A phenylalanine sat on one of the target's strands, with leucines to one side of it and an asparagine and an aspartate to the other. This part greasy, part polar surface belonged to the CRISPR-associated endoribonuclease Cas2 of Leptospira interrogans serogroup Icterohaemorrhagiae serovar Lai, and facing it was an 89-residue minibinder.

The target: MKHWRLVSYDIREPKRLRRVAKIMEGFGERIQYSVFRIYSTDKELEKLRWKLAKVTEEEDNIFYLTLCTKCASGAHTQEKKSAWPEAPKTLKIL

The starting binder: SRAVVLAQLQAFFLAILRRRMSRHPEYEAYKAFVIDFFDAWARGGEEAARRVYEEFRKKTKDPEAARRLFEIMFRTARVALRLFEAEES

This is the structural model for those sequences.
């Protein structure tokens, strides 16, 4: 089932920022500086998370919100290395 | 309901604030601002939320950060509520 998602990111290096933005443009539509809307299934969202993880570093942050009032949780944080060691990216939580 | 979406946005922006501004001297004041902003929107709409921003802008020593945070929150909330209404229909 598809849901609207908001994705915001804080990428510390300009080259990585452009790479992240380009990936995001392939998945959705920009609505604000570093904020995108995405219409996706959970599986498609997980694919996006893995693609973003490949081009980001430990100092970068990506935030996800699913717009679904029936969902258990709508807000998530994906932090890389700064708070989470080499564990799989699926450990990101609010 | 719209209140649930606004609560989700509140949590979303608090997570962003914690990562980006947790070392800011006014972090606790900004945290209260984000909380009050979405609480006000849930009770009195976007105009009530704007008034919360206008009062906070007068008090903060960093009005540029307040303005940028307000603009992102305000526009994001408007878009999110429209998307939620479209999904529910």
């Amino acid at each position: 089932m598809k849901h609207w998602r908001l994705v915001s990111y804080d990428i510390r290096e300009p080259k990585r920022l452009r790479r992240v933005a380009k990936i995001m443009e392939g998945f959705g539509e920009r609505i604000q500086y570093s904020v995108f809307r995405i219409y996706s299934t959970d599986k498609e969202l997980e694919k996006l998370r893995w693609k973003l993880a490949k081009v980001t570093e430990e100092e970068d942050n990506i935030f996800y919100l699913t717009l679904c009032t029936k969902c258990a949780s709508g807000a998530h944080t994906q932090e890389k290395k700064s708070a989470w060691p080499e564990a799989p990216k699926t450990l990101k939580i609010l | 309901s719209r209140a649930v979406v606004l609560a989700q946005l509140q949590a979303f922006f608090l997570a962003i604030l914690r990562r980006r501004m947790s070392r800011h001297p006014e972090y606790e004041a900004y945290k209260a601002f984000v909380i009050d902003f979405f609480d006000a929107w849930a009770r009195g709409g976007e105009e009530a939320a704007r008034r919360v921003y206008e009062e906070f802008r007068k008090k903060t020593k960093d009005p540029e950060a307040a303005r940028r945070l307000f603009e992102i929150m305000f526009r994001t909330a408007r878009v999110a509520l429209r998307l939620f209404e479209a999904e529910e229909s």

Structures and outcomes alike were computed rather than measured, with each swap's effect inferred from the predicted interface.

That phenylalanine was the target's F63. The binder's helix 1 ran across it, from target T69 and L65 to N61 and D10, while helix 4 lay over target Q32, I31, W4, R37 and L67. Each round altered the running best, initially the starting binder.

## Round 1

Q8F+I16H+A80M gave a large predicted loss. Binder Q8 had rested on target L65 and hydrogen-bonded to the C68 backbone, while I16 and A80 had met target F63 and L67. The variant could not be placed reliably, so the blame could not be divided between added bulk and a polar histidine facing F63.

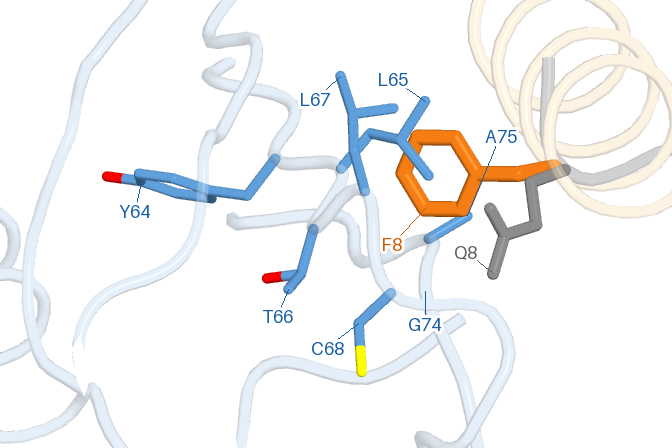
Q8F, overlaid on the earlier pose near target L65 and C68, with the old side chain gray, the new one orange and target residues blue. The close-ups each come from a single predicted structure, whose polar contacts are dashed; the description keeps to bonds found in a majority of the models.

## Round 2

A11G+R19H+I72N was predicted to strengthen binding and became the running best. Binder H19 kept the arginine's contacts with target N61 and F63 and added hydrogen bonds to D10 and R12. N72 hydrogen-bonded to target Q32, which lost its bond to the binder's E71 backbone, and G11 made no lasting contact. Binder Q8 also gained a bond to the target's T66 backbone. The new polar contacts may have helped, but no swap was tested alone.

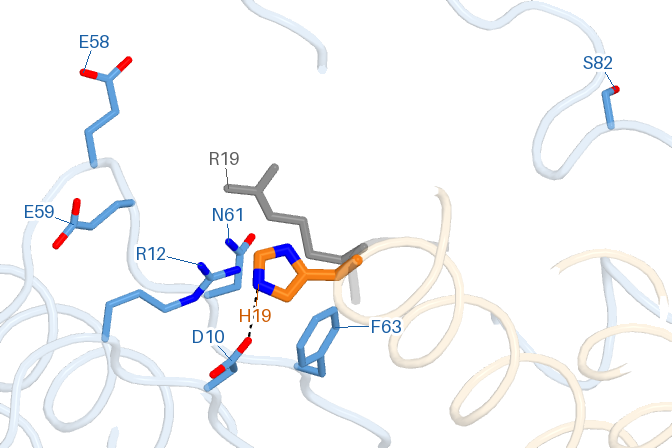
R19H among target D10, R12, N61 and F63.

## Round 3

The predicted effect of Q8N+T76N was strongly negative, and no dependable pose emerged. Binder Q8 had bonded to the target's T66 backbone, and T76 to target Q32. Asparagine can form such bonds too, but its different reach and shape may have spoiled either one.

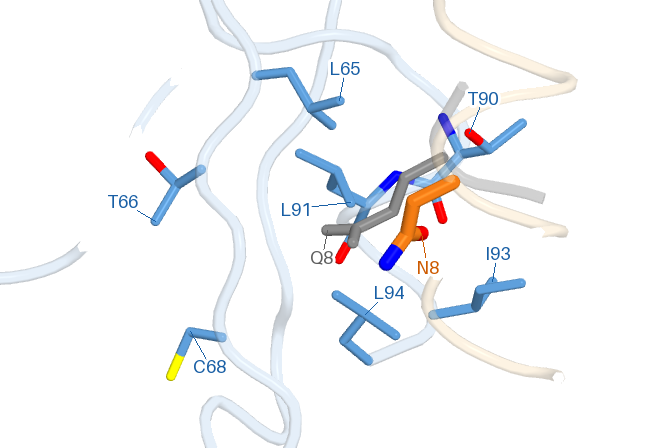
Q8N beside target L65, T66 and C68.

## Round 4

N72T left predicted binding about the same and was not kept. Threonine still lay against target Q32 but gave up the asparagine's hydrogen bonds, which suggested that those bonds had contributed little.

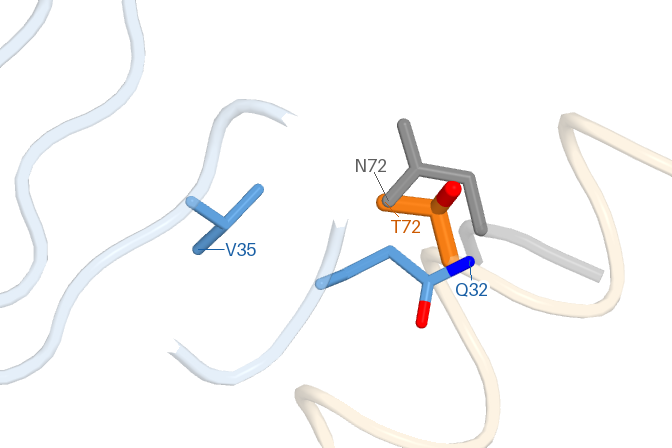
N72T with target Q32 and V35.

## Round 5

V4Q+Q8F+R20E was predicted to destabilize the complex severely. Binder V4, Q8 and R20 had touched target T69, L65 and D10, respectively, and the variant found no convincing position. Glutamate beside aspartate could have caused repulsion, though Q8F, present in a second loss, was also suspect.

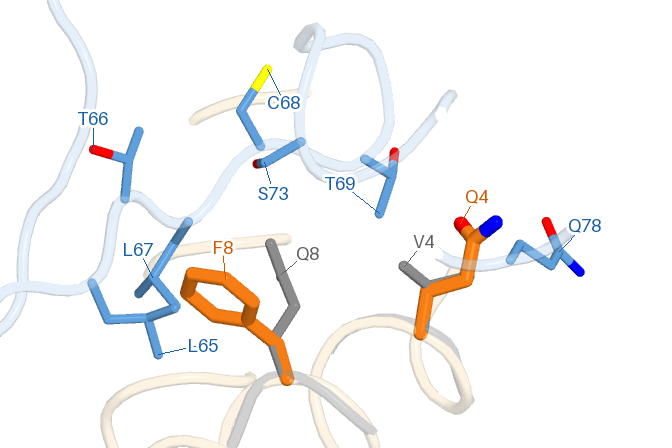
Q8F and V4Q, overlaid on the earlier pose near target L65 and T69.

## Round 6

A large predicted loss followed F12I+I16R+R20M. Binder F12 had spanned target S8, F63, Y64 and L65, with I16 also on F63 and R20 on target D10. The new contacts were uncertain, but removing a ring, putting a charge against F63 or taking one away from D10 could each have been costly.

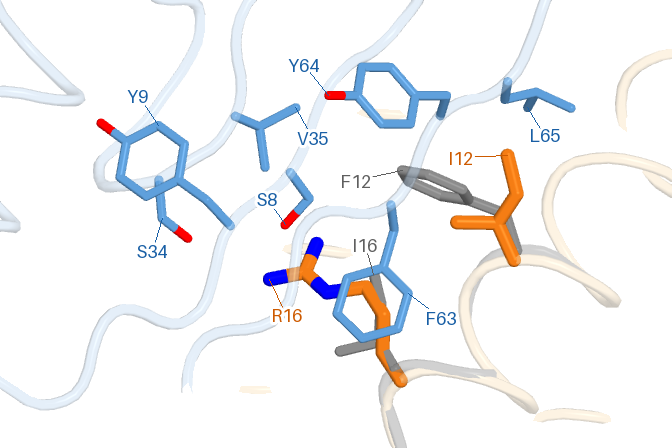
F12I and I16R, overlaid on the earlier pose near target S8, F63 and L65.

## Round 7

F12Y alone was predicted to weaken binding greatly. One added hydroxyl left the binder without a reliable pose. The phenylalanine's seat among target S8, F63, Y64 and L65 probably offered either no room for that group or no partner to repay its burial.

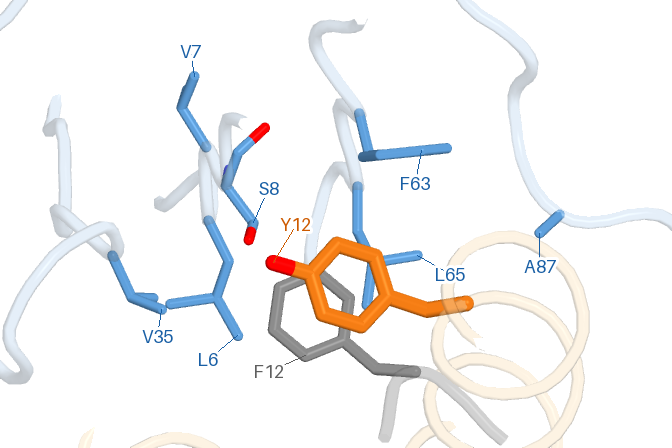
F12Y near target L6, S8, F63 and L65.

## Round 8

H19F+R75T brought a predicted gain, and both swaps were carried forward. Binder F19 lay against target D10, R12, N61 and F63 without the histidine's hydrogen bonds. Position 75 had only grazed target Q32, and now grazed I31 as well. Elsewhere, binder Q8 gained a bond to the target's C68 backbone and N72 lost one to Q32. These contacts did not reveal which swap mattered.

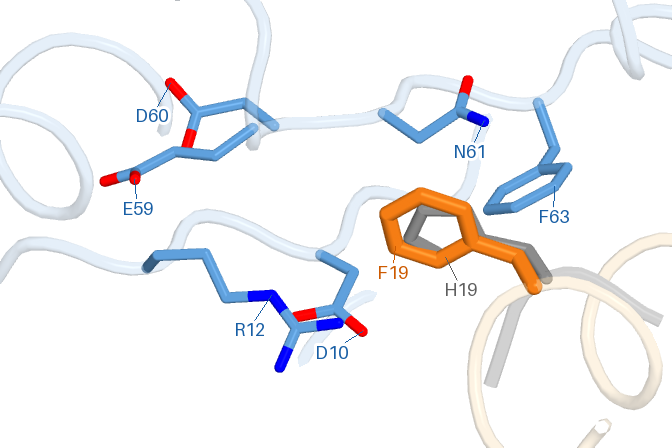
H19F facing target D10, R12, N61 and F63.

## Round 9

The reversal F19H was predicted to be neutral, so F19 stayed. The pose moved, and histidine recovered its hydrogen bonds to target D10, R12 and N61 to no evident benefit. With the two rings about equal, R75T looked the likelier source of the previous gain, though its sparse contacts did not explain why.

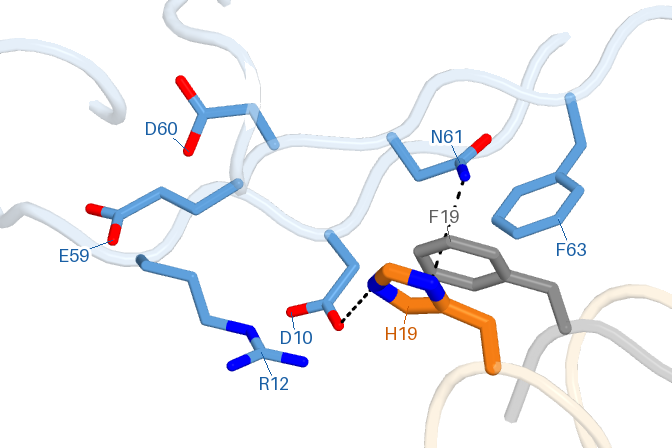
F19H facing target D10, R12, N61 and F63.

## Round 10

With T75Y, predicted binding hardly changed, and T75 remained. Threonine had brushed target I31 and Q32, and tyrosine brushed only Q32. This position seemed peripheral enough to accept uncharged side chains of very different sizes.

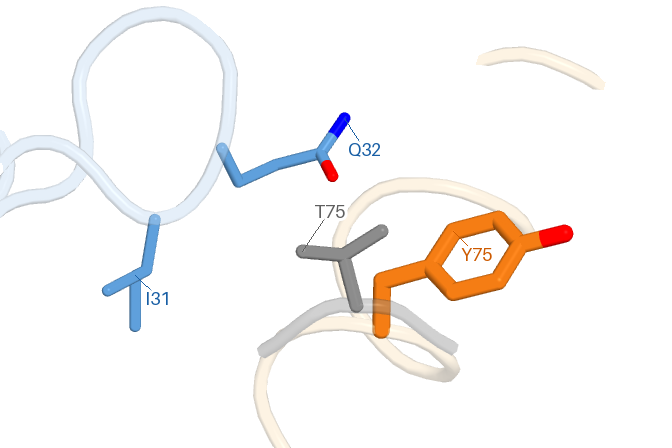
T75Y near target I31 and Q32.

## Round 11

F19V was predicted to boost binding and joined the running best. Valine kept the contacts with target N61 and F63 and dropped those with D10 and R12. A compact side chain may have suited this spot better than either ring, covering F63 without crowding the charged residues nearby.

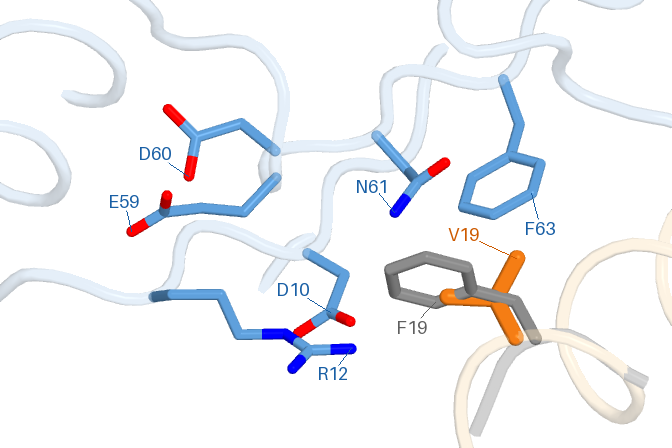
F19V with target D10, R12, N61 and F63.

## Round 12

For V5I+Q8M+N72T the predicted effect was positive, and all three swaps were kept. Where binder V5 had scarcely reached target L67, I5 pressed on L67 and T69. M8 stayed on target L65 without the glutamine's bonds to the backbone, and T72 stayed on Q32. The pose shifted, bringing binder V4 onto target T69 and L9 onto L65. Since N72T had been neutral earlier, better nonpolar packing from position 5, position 8 or both was the likelier cause.

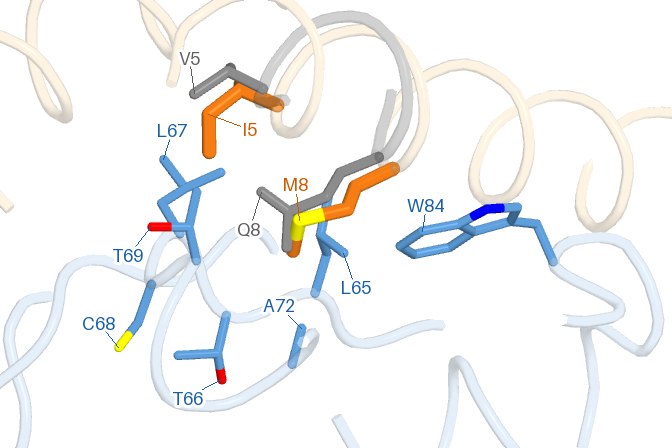
Q8M and V5I along target L65, L67 and T69.

## Round 13

F12R+I16V+R68L was predicted to diminish binding sharply, leaving no trustworthy pose. Binder F12 had covered target L6, S8 and F63 through L65, I16 had leaned on F63, and R68 had lacked a steady partner. A charge in the largely nonpolar seat of F12 was a plausible cause, though it was not isolated.

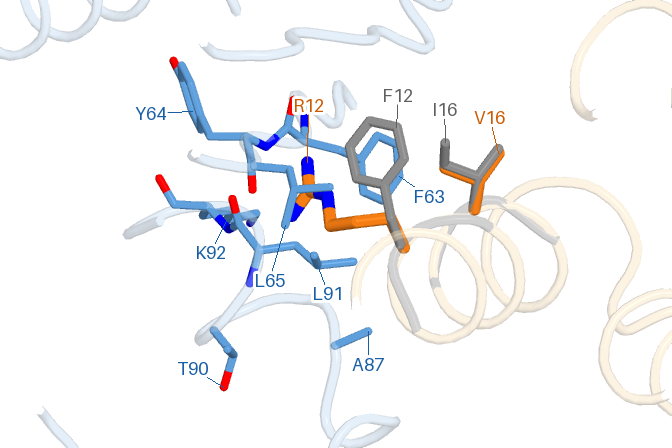
F12R and I16V, overlaid on the earlier pose near target F63, Y64 and L65.

## Round 14

I5N+F12V+A15I produced a large predicted loss, and the binder could not be placed with confidence. The swaps put a polar group where I5 had met target L67 and T69, removed the F12 ring, and added bulk where A15 had fitted against target F63. Any of these could have disrupted the packing.

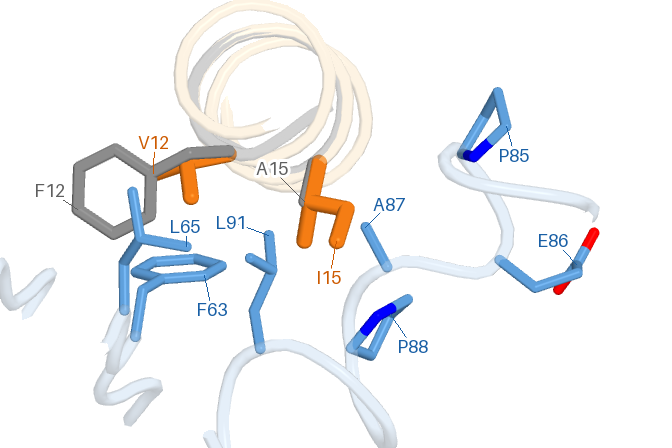
F12V and A15I, overlaid on the earlier pose near target F63 and L65.

## Round 15

A15K+V79L was predicted to destabilize the complex markedly. Yet binder K15 kept the alanine's contact with target F63 and added L91, while L79 sat on target I31 as valine had. The contacts did not explain the loss, although both swaps enlarged small side chains.

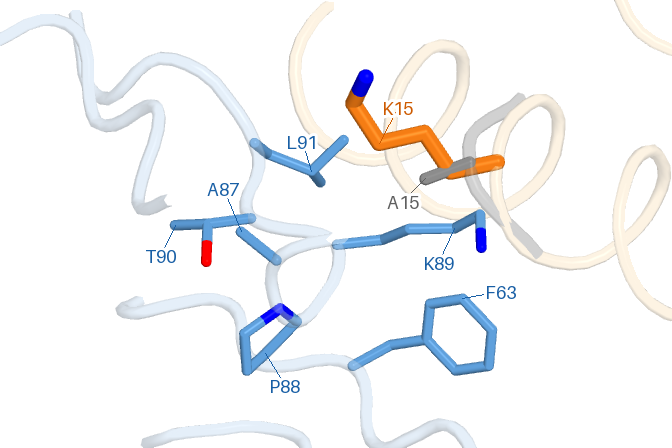
A15K beside target F63 and L91.

## Round 16

S89Q made no appreciable difference to predicted binding and was set aside. At the binder's last position, in a loop, neither serine nor glutamine held any contact with the target.

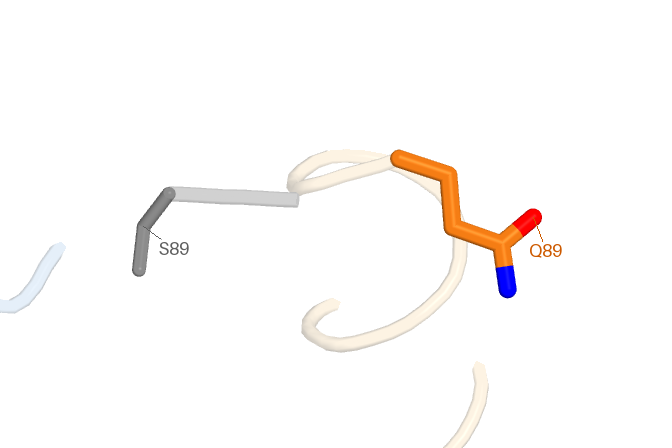
S89Q, with the old binder overlaid on the new pose and no target residue close enough to draw.

## Round 17

R20N+L83G had a strongly negative predicted effect. Binder R20 had formed a salt bridge with target D10 and a hydrogen bond to the Y9 backbone, whereas N20 merely skimmed D10. L83 had nestled against target W4, R37 and L67, whereas glycine hardly reached W4. The binder shifted, gaining contacts through T76 and V79 but losing those of L9, A15 and A80. Two apparent anchors had gone together, so their shares were unknown.

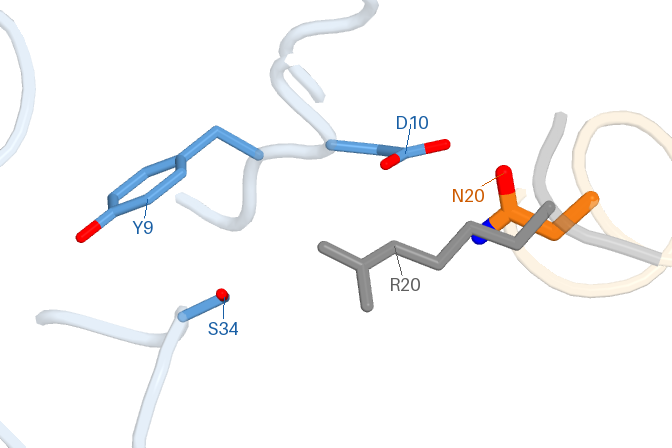
R20N near target Y9, D10 and S34.

## Round 18

I5S+F12N+L83F was predicted to weaken binding drastically, with no credible pose. Small polar residues replaced binder I5 and F12, which had covered the target's nonpolar stretch from F63 to L67, and a ring replaced the leucine beside target W4. Lost packing, crowding or both could have been responsible.

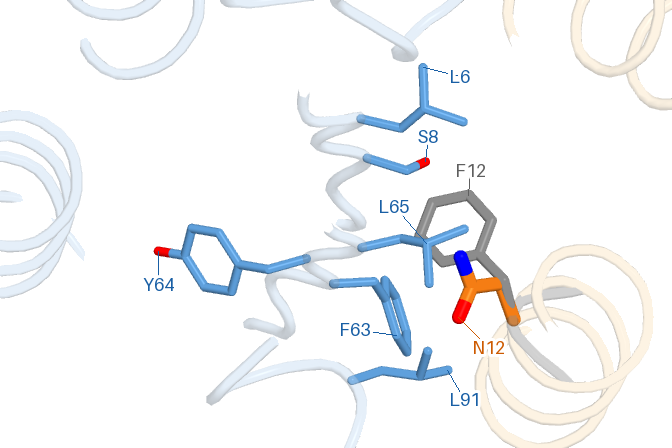
F12N, overlaid on the earlier pose among target L6, S8, F63 and L65.

## Round 19

V79Y by itself caused a large predicted loss. Tyrosine touched target I31 as valine had, but binder F12 lost its contact with target L6, and R20 lost its salt bridge to D10. Extra bulk on helix 4 seemed to disturb the seating of helix 1.

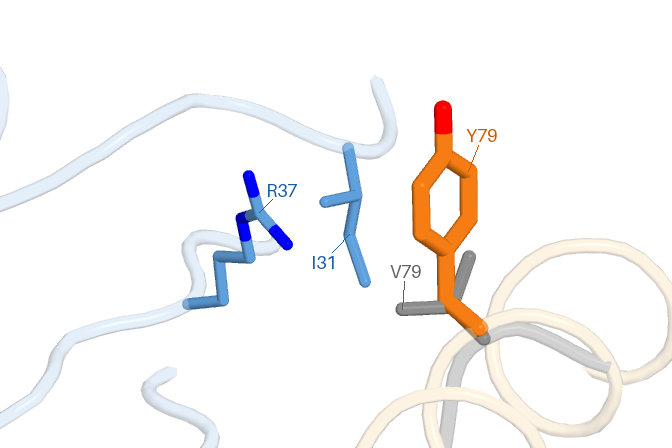
V79Y with target I31 and R37.

## What the target wanted

The best design overall came from round 12. It carried V5I+Q8M+A11G+R19V+I72T+R75T and showed a large predicted gain over the start.

Its sequence: SRAVILAMLQGFFLAILRVRMSRHPEYEAYKAFVIDFFDAWARGGEEAARRVYEEFRKKTKDPEAARRLFETMFTTARVALRLFEAEES

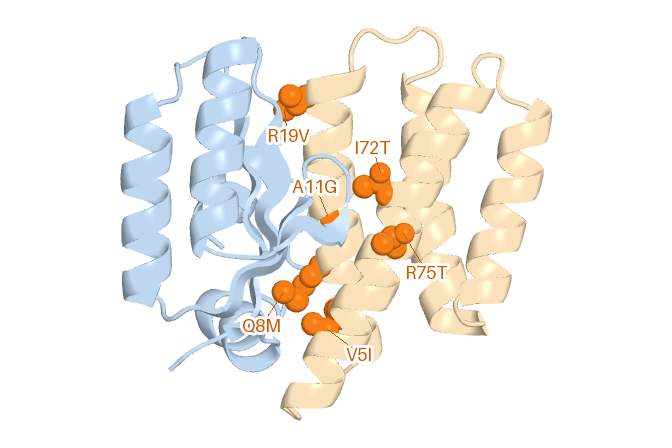
The whole final complex, with the target pale blue, the binder pale orange and side chains that differ from the start as orange spheres.

The predictions favored a nonpolar face on helix 1, centered on phenylalanine at binder position 12, against target L6, S8, F63, Y64 and L65. Every variant that replaced it fared far worse, although only tyrosine was tested alone. Around it, the best design set A15, I16 and a compact V19 on target F63, M8 and L9 on target L65, and I5 on target L67 and T69. Binder R20 supplied a positive charge for target D10. On helix 4, the predictions favored a small V79 against target I31 and leucine at 83 against target W4, R37 and L67. Support for R20 and L83 came only from combined swaps, while positions 72, 75 and 89 each tolerated a change.

The predictions argued against a hydroxyl at binder position 12 and a large ring at 79, and less directly against enlarging 15, making 16 polar or stripping the charge from 20. Extra hydrogen bonds at 19 and 72 brought no predicted advantage by themselves. This surface appeared to prefer closely fitted nonpolar side chains, with a salt bridge at its edge.